The target was a DUF4192 domain-containing protein from Actinomycetota.

Target sequence: MQVDQELLKLLTKIDEIDYDQEPLELQRQGARAVNEFMAEFKTHGLVRDKELIALLLVRLKDLQVRDYALGSVSAESLDLYFTAWRWLLRSAPEGYIAPVANLFAAVAYERGDGALAQRALDRAEGDDSSYAMSKLLRQVFNSGWAPNSFAQMRSELHPKICSELFSGTI

Starting nanobody (VHH), numbered sequentially along the chain: EVQLVESGGRLVRTGGSLRLSCAASGSISSFDFVGWFRQAPGKEREVVALISVSGGSTWHADFVKGRFTISRDNAKNTVYLQMNSLKPEDTAVYYCAALQWSHPSLYWGQGTQVTVSS

This is the structural model for those sequences.
């Protein structure tokens, strides 16, 4: 199986950016990449722009960007995000799987497919056995959190994340 | 290291009222959500109510709407579950849980027994 060499080169290039110099602006860039990716996916059912895919995969390693993506889902867009994250997960190379797999697990659970959600977490752990969100989501999925109670928590997270990312922007 | 301690569970008659408390040993402001869960004999644990720590927004399961109310007292670092119009079906061990997303963690209390007699 051939790995996408153009994608790998783009991932390496973006990963070399000094994140500690401008972390908030890079987080904002990540949040915008989530929005742009979803807009393209909604329109075309895929995303051809490998620079956008690579940017998103790298920025999802940032916990604020990942949580922004997690909170962006609504009841109306749940199926779109399910399809989009599944599509992106199939494109994600080793080292970039765990965040996308966790985003997919969350939407799969919210749709009522607990078995698929658990399999997505298995995929995340195969990529990063210490990924903290995977451990949290397993506890949530196994602890009696109803899918709609999970949806309520997600909807409360997003305004907080948006405030933290954009409060200083005019 | 956060410890959650529930209290207030006891035997009450059908139609009665009861208030459960969940006291946190650390600052509750470090969490995003606090919730009440219950587990009846022979049943799986289920969420009863949630409260957002920063916003104060609440969520209640359909089977308790109009009867149970989650609330908090910031000064006392405590979350409450006010339980009214109690039914035998509400008999369960009630657990407090606290969740933090950004430094992800989920903590559980030891549970408090509520028994509703017919």
């Amino acid at each position: 199986m051939q790995v996408d060499q153009e994608l790998l080169k783009l991932l390496t290039k973006i990963d070399e950016i000094d994140y500690d110099q401008e972390p908030l602006e890079l987080q904002r860039q990540g949040a915008r990449a989530v929005n742009e990716f979803m807009a393209e996916f909604k329109t075309h059912g895929l995303v051809r722009d490998k620079e956008l895919i690579a940017l998103l995969l790298v920025r999802l390693k940032d916990l604020q960007v990942r949580d922004y993506a997690l909170g962006s889902v609504s009841a109306e867009s749940l199926d779109l995000y399910f399809t989009a994250w599944r599509w992106l997960l199939r494109s994600a190379p080793e080292g970039y799987i765990a965040p996308v797999a966790n985003l997919f697990a969350a939407v799969a659970y919210e749709r009522g497919d607990g078995a698929l959600a658990q399999r997505a977490l298995d995929r995340a752990e195969g990529d990063d056995s210490s990924y903290a969100m995977s451990k949290l989501l397993r506890q949530v999925f196994n602890s009696g959190w109803a899918p709609n109670s999970f949806a309520q928590m997600r909807s409360e997270l997003h305004p907080k994340i948006c405030s933290e990312l954009f409060s200083g922007t005019i | 290291e956060v410890q959650l301690v529930e209290s207030g569970g006891r035997l009450v008659r059908t139609g009665g009222s009861l208030r459960l408390s969940c006291a946190a040993s650390g600052s509750i402001s470090s969490f995003d959500f606090v919730g009440w869960f219950r587990q009846a004999p022979g049943k799986e644990r289920e969420v009863v109510a949630l409260i957002s720590v920063s916003g104060g927004s609440t969520w209640h399961a359909d089977f308790v709407k109009g009867r149970f109310t989650i609330s908090r007292d910031n000064a006392k670092n405590t979350v409450y579950l006010q339980m009214n119009s109690l039914k035998p079906e509400d008999t369960a061990v009630y657990y407090c849980a606290a969740l933090q997303w950004s430094h992800p963690s989920l903590y559980w209390g030891q549970g408090t027994q509520v028994t509703v007699s017919s």

All structures and all gains or losses in binding were computed predictions, and none was checked by experiment.

## Candidate 1: S52E

S52E, in the binder's CDR2, ranked lower than the starting sequence. Ser52 had only grazed target Glu156 and Lys160. The longer glutamate pressed against Glu156, which lost its hydrogen bond to binder Ser57. Added bulk and repulsion between like charges probably both contributed.

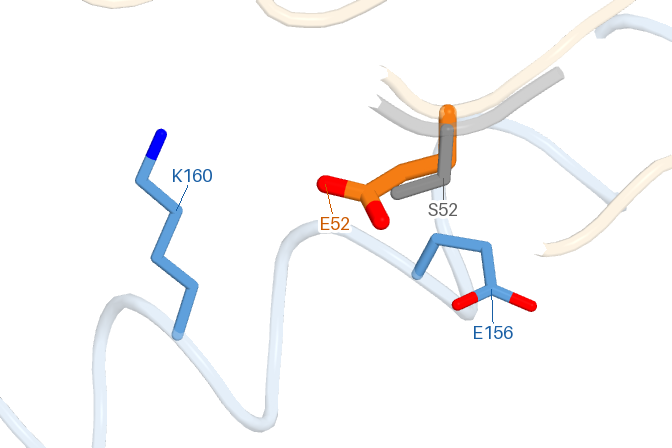
S52E beside target Glu156 and Lys160, with the old side chain gray, the new one orange and target residues blue. The close-ups each come from a single predicted structure, whose polar contacts are dashed; some don't hold up in repeat predictions, and the text doesn't count them.

## Candidate 2: H103P

The CDR3 change H103P outperformed the start in silico, and this candidate became the parent sequence. Neither residue made steady contact with the target, so proline may have acted through loop shape. Elsewhere, binder Thr58 gained a backbone hydrogen bond to target Gln152, binder Trp59 reached target Ala146, and binder Trp101 exchanged target Phe150 for Arg154.

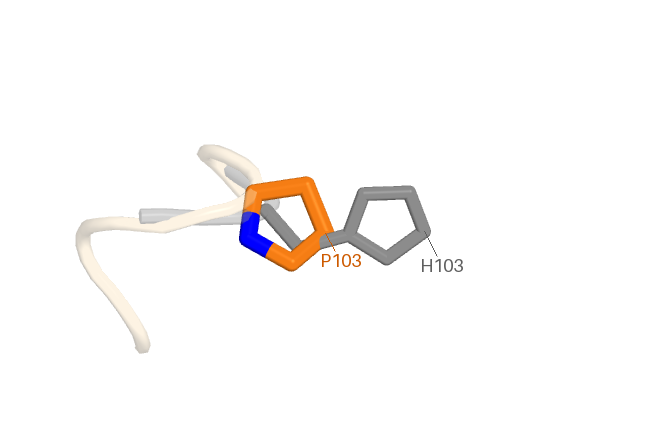
H103P, with no target residue near enough to be drawn.

## Candidate 3: W101V

W101V was expected to reduce affinity greatly. In CDR3, Trp101 had rested against a largely hydrophobic helical surface formed by target Leu70, Met133, Leu136, Met153, Arg154 and Leu157. Valine reached only Leu157, suggesting that a small hydrophobic side chain could not span this patch.

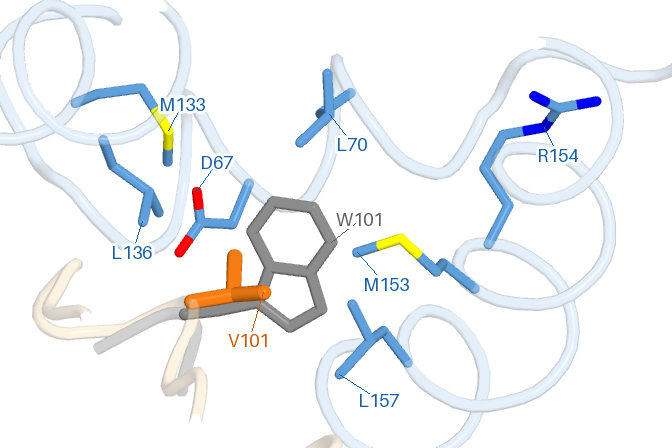
W101V among target Leu70, Met133, Leu136, Met153, Arg154 and Leu157.

## Candidate 4: P104M

With P104M in CDR3, the design ranked far lower. Proline had contacted target Ala132, Met133 and Leu136, and methionine lost Ala132. Binder Thr58 also lost its bond to target Gln152, and binder Trp101 its contact with target Arg154. Proline's rigid ring may have helped position the loop.

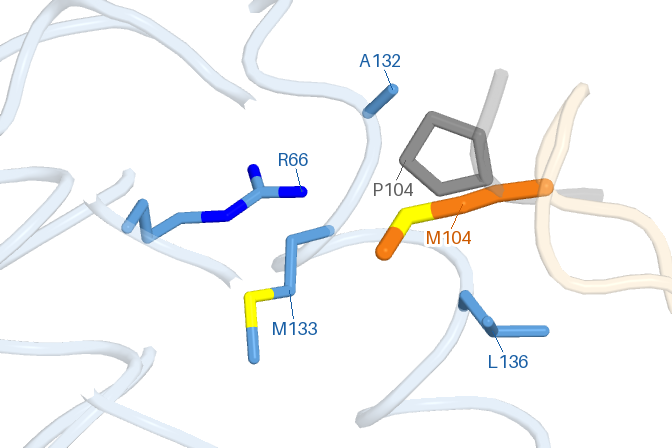
P104M near target Ala132, Met133 and Leu136.

## Candidate 5: W101Q

W101Q underperformed the parent sequence in silico by a wide margin. No reliable bound arrangement emerged, leaving glutamine's contacts unknown. A smaller, polar side chain was presumably a poor substitute for tryptophan among the target's leucines and methionines.

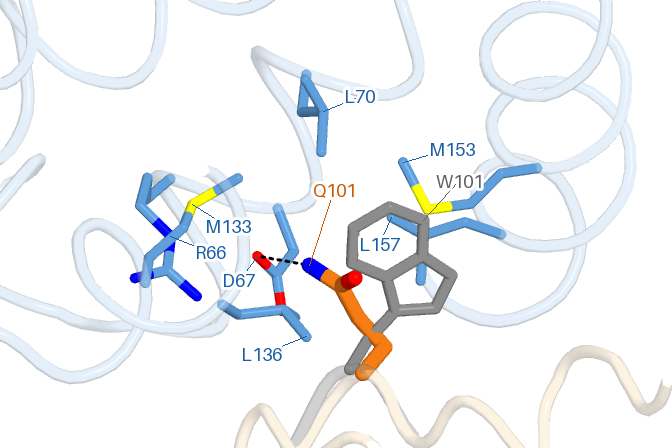
W101Q with target Leu70, Met133, Leu136, Met153 and Leu157.

## Candidate 6: L106S

A large reduction in affinity was expected from L106S. This CDR3 leucine had lain against target Gln139, whereas the serine variant could not be placed on the target with confidence. The loss of nonpolar surface was a plausible cause, though no contacts could confirm it.

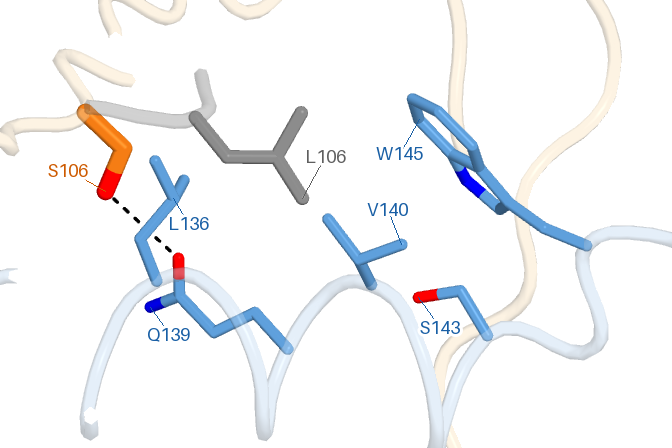
L106S near target Leu136, Gln139 and Trp145.

## Candidate 7: L106F

L106F ranked lower than the parent sequence. Phenylalanine kept the contact with target Gln139 and added target Leu136, but binder Leu99 lost touch with target Trp145. The ring may have gained its new contact at the expense of neighboring packing.

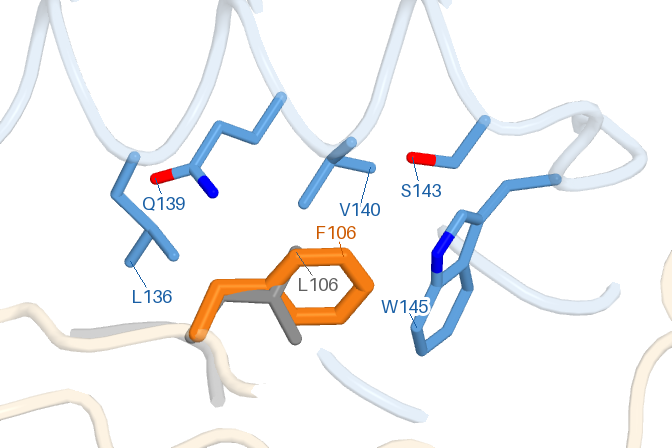
L106F beside target Leu136, Gln139 and Trp145.

## Candidate 8: D32E

In CDR1, D32E was expected to reduce affinity. Both acids formed a salt bridge with target Lys160, and glutamate also leaned against that lysine. The contacts did not explain the decline.

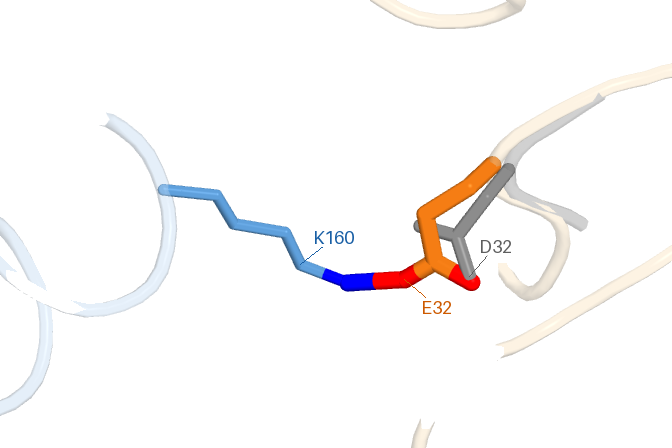
D32E and target Lys160.

## Candidate 9: P104L

The candidate carrying P104L ranked far lower. Its binding geometry was too uncertain to show what replaced proline's contacts with target Ala132, Met133 and Leu136. Leucine, like methionine, is hydrophobic, so proline's shape or backbone restraint seemed to matter beyond its nonpolar character.

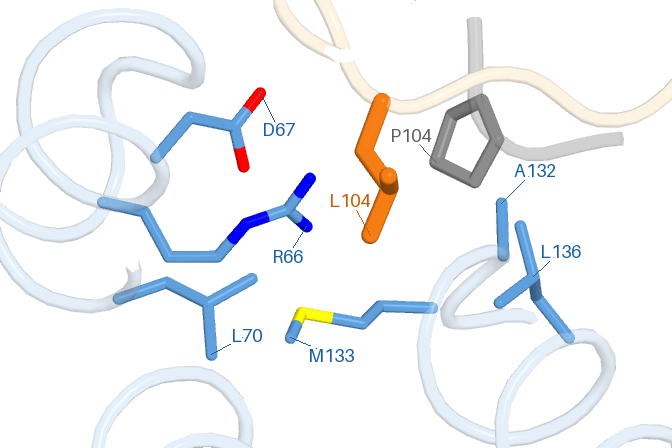
P104L with target Ala132, Met133 and Leu136.

## Candidate 10: L106W

L106W strongly underperformed in silico. Tryptophan touched target Leu136 and Trp145 as well as Gln139. In CDR2, however, binder Leu50, Thr58 and Trp59 lost their respective contacts with target Ser149, Gln152 and Asn148. Accommodating the large ring may have shifted how the nanobody sat.

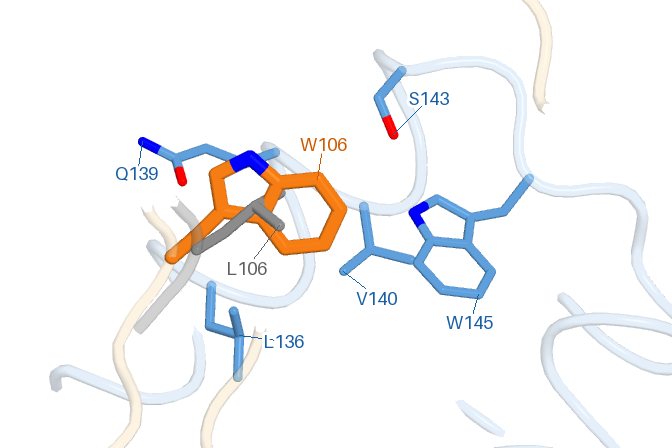
L106W among target Leu136, Gln139 and Trp145.

## Candidate 11: S52Y

S52Y was expected to reduce affinity sharply. In the parent sequence, Ser52 hydrogen-bonded to target Glu156, whereas tyrosine merely rested against it. Binder Leu50, Thr58 and Trp101 also lost contacts with target Ser149, Gln152 and Arg154, respectively. Together with S52E, this suggested little room at position 52.

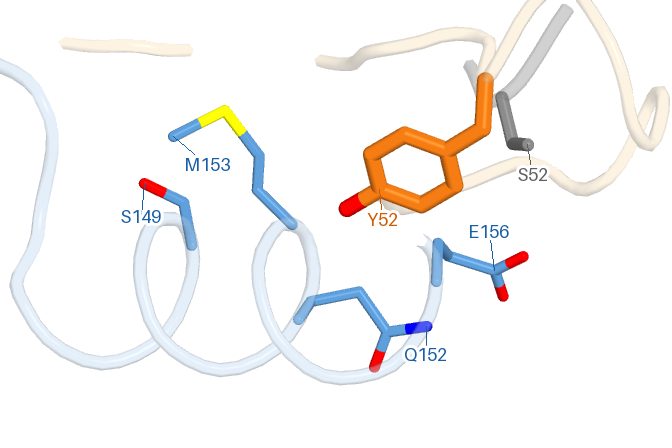
S52Y near target Ser149, Gln152, Met153 and Glu156.

## Candidate 12: S105D

S105D ranked about level with the parent sequence and was not carried forward. Serine and aspartate alike only brushed target Leu136, which may explain why this CDR3 position tolerated a negative charge.

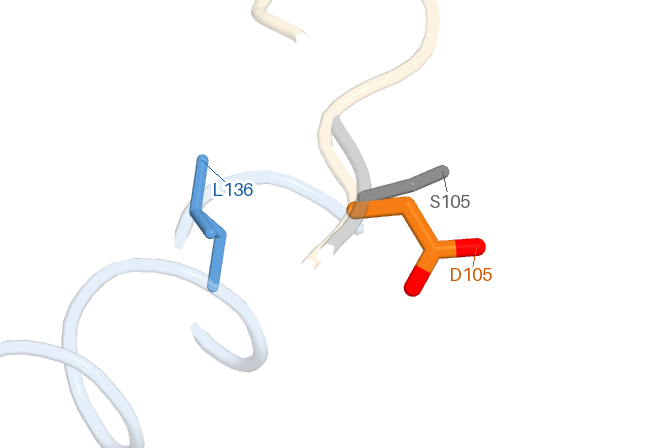
S105D and target Leu136.

## Candidate 13: W101F

The W101F candidate underperformed in silico. Phenylalanine retained target Leu70, Met133, Leu136 and Leu157 and added a backbone hydrogen bond to target Arg66, but lost Met153 and Arg154. Binder Leu50 replaced Leu99 against target Met153, and binder Thr58 lost its bond to target Gln152. The penalty was milder than with valine or glutamine, consistent with a need for broad aromatic coverage.

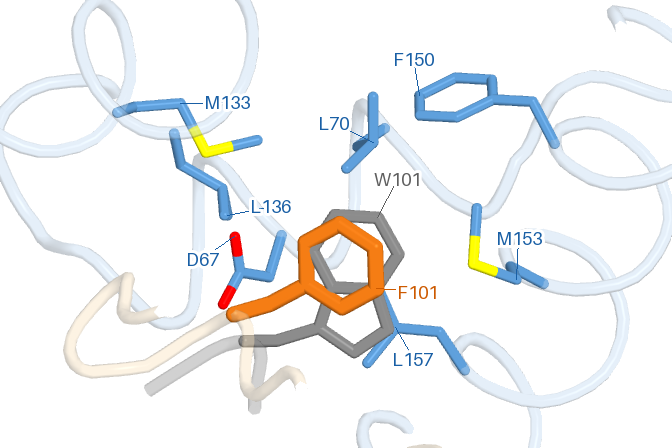
W101F among target Leu70, Met133, Leu136, Met153 and Leu157.

## Candidate 14: P104Y

P104Y ranked far lower than the parent sequence. Tyrosine gave up target Met133, reached target Leu63 and hydrogen-bonded to target Arg66, while binder Trp101 gained a hydrogen bond to target Asp67. As with P104M, binder Thr58 lost its bond to target Gln152 and Trp101 parted from target Arg154. The new interactions apparently could not compensate for removing proline.

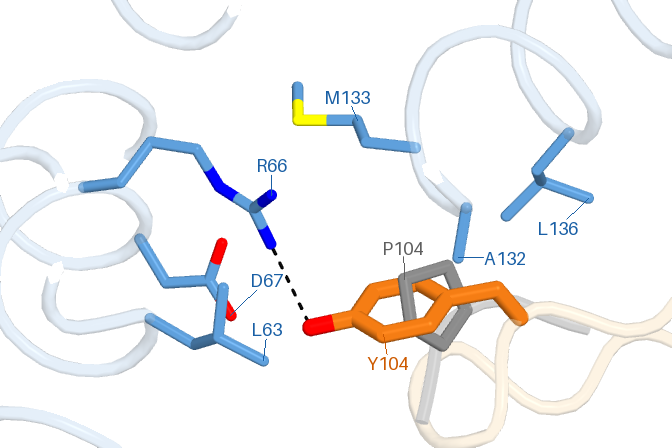
P104Y near target Leu63, Arg66, Asp67, Ala132 and Leu136.

## Candidate 15: L106V

Reduced affinity was expected for L106V. Valine contacted target Leu136 in place of Gln139, and target Gln152 switched its hydrogen bond from binder Thr58 to Ser57. With both smaller and larger replacements ranking lower, leucine appeared to offer the most suitable size and shape.

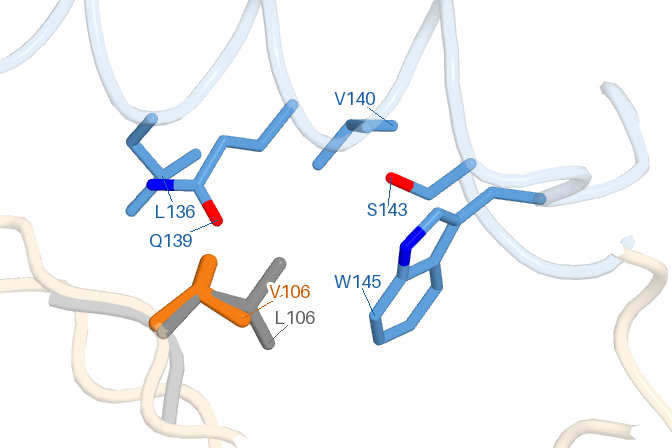
L106V with target Leu136, Gln139 and Trp145.

## Candidate 16: G55S

G55S, in CDR2, was expected to enhance affinity, and it joined H103P in the parent sequence. Glycine had made no steady target contact, whereas serine hydrogen-bonded to target Glu156. A small, neutral donor suits a carboxylate and plausibly explained the gain. Packing around target Trp145 also shifted, as binder Leu106 and Trp108 gained contact and Leu50 lost it.

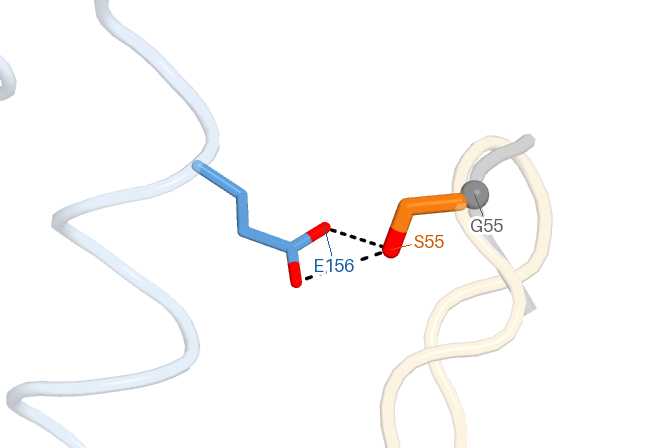
G55S and target Glu156.

## Candidate 17: F33T

The CDR1 change F33T ranked higher than the parent sequence and was kept. Phenylalanine had touched target Met153 and Glu156, and threonine retained only Met153. Binder Ser52 now settled against Glu156, and binder Leu50 regained target Trp145. Removing a bulky ring beside the acid may have let CDR2 fit more closely.

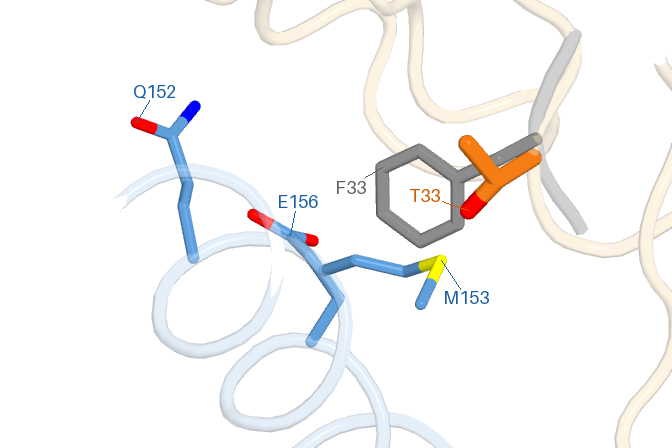
F33T near target Gln152, Met153 and Glu156.

## The resulting design and the target's preferences

The best design overall carried F33T/G55S/H103P. It ranked far higher than the start, and its interface was predicted with confidence.

Final sequence: EVQLVESGGRLVRTGGSLRLSCAASGSISSFDTVGWFRQAPGKEREVVALISVSSGSTWHADFVKGRFTISRDNAKNTVYLQMNSLKPEDTAVYYCAALQWSPPSLYWGQGTQVTVSS

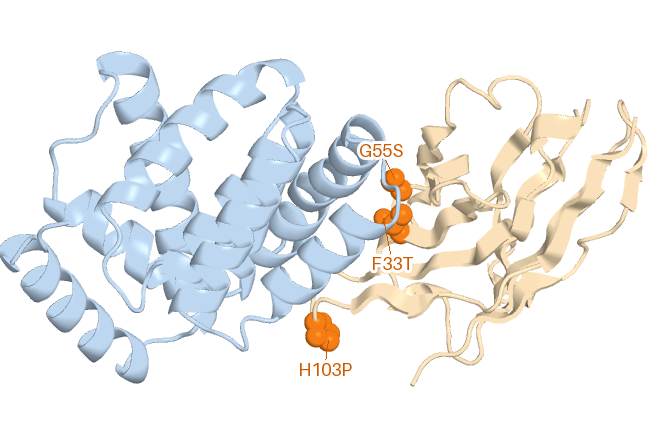
The whole final complex, with the target pale blue, the binder pale orange and the F33T/G55S/H103P side chains as orange spheres.

Against the target's hydrophobic helical surface, the predictions favored a CDR3 with a broad tryptophan at 101, proline at 104 and a medium-sized leucine at 106. Proline was also preferred to histidine at 103, despite making no steady contact. Around target Trp145, binder Phe37, Val47, Leu50 and Leu99 supplied further packing, and Val47 formed a backbone hydrogen bond with target Gly144. Binder Thr58 and Trp59 engaged target Gln152. These supporting positions were never varied.

Near target Glu156, the predictions favored small, neutral, polar binder residues: threonine at 33 and serines at 52 and 55. For the salt bridge to target Lys160, they preferred aspartate to glutamate at binder position 32. They argued against bulk or negative charge at 52, shrinking Trp101, replacing Pro104 and resizing Leu106, even when the replacement made new contacts of its own.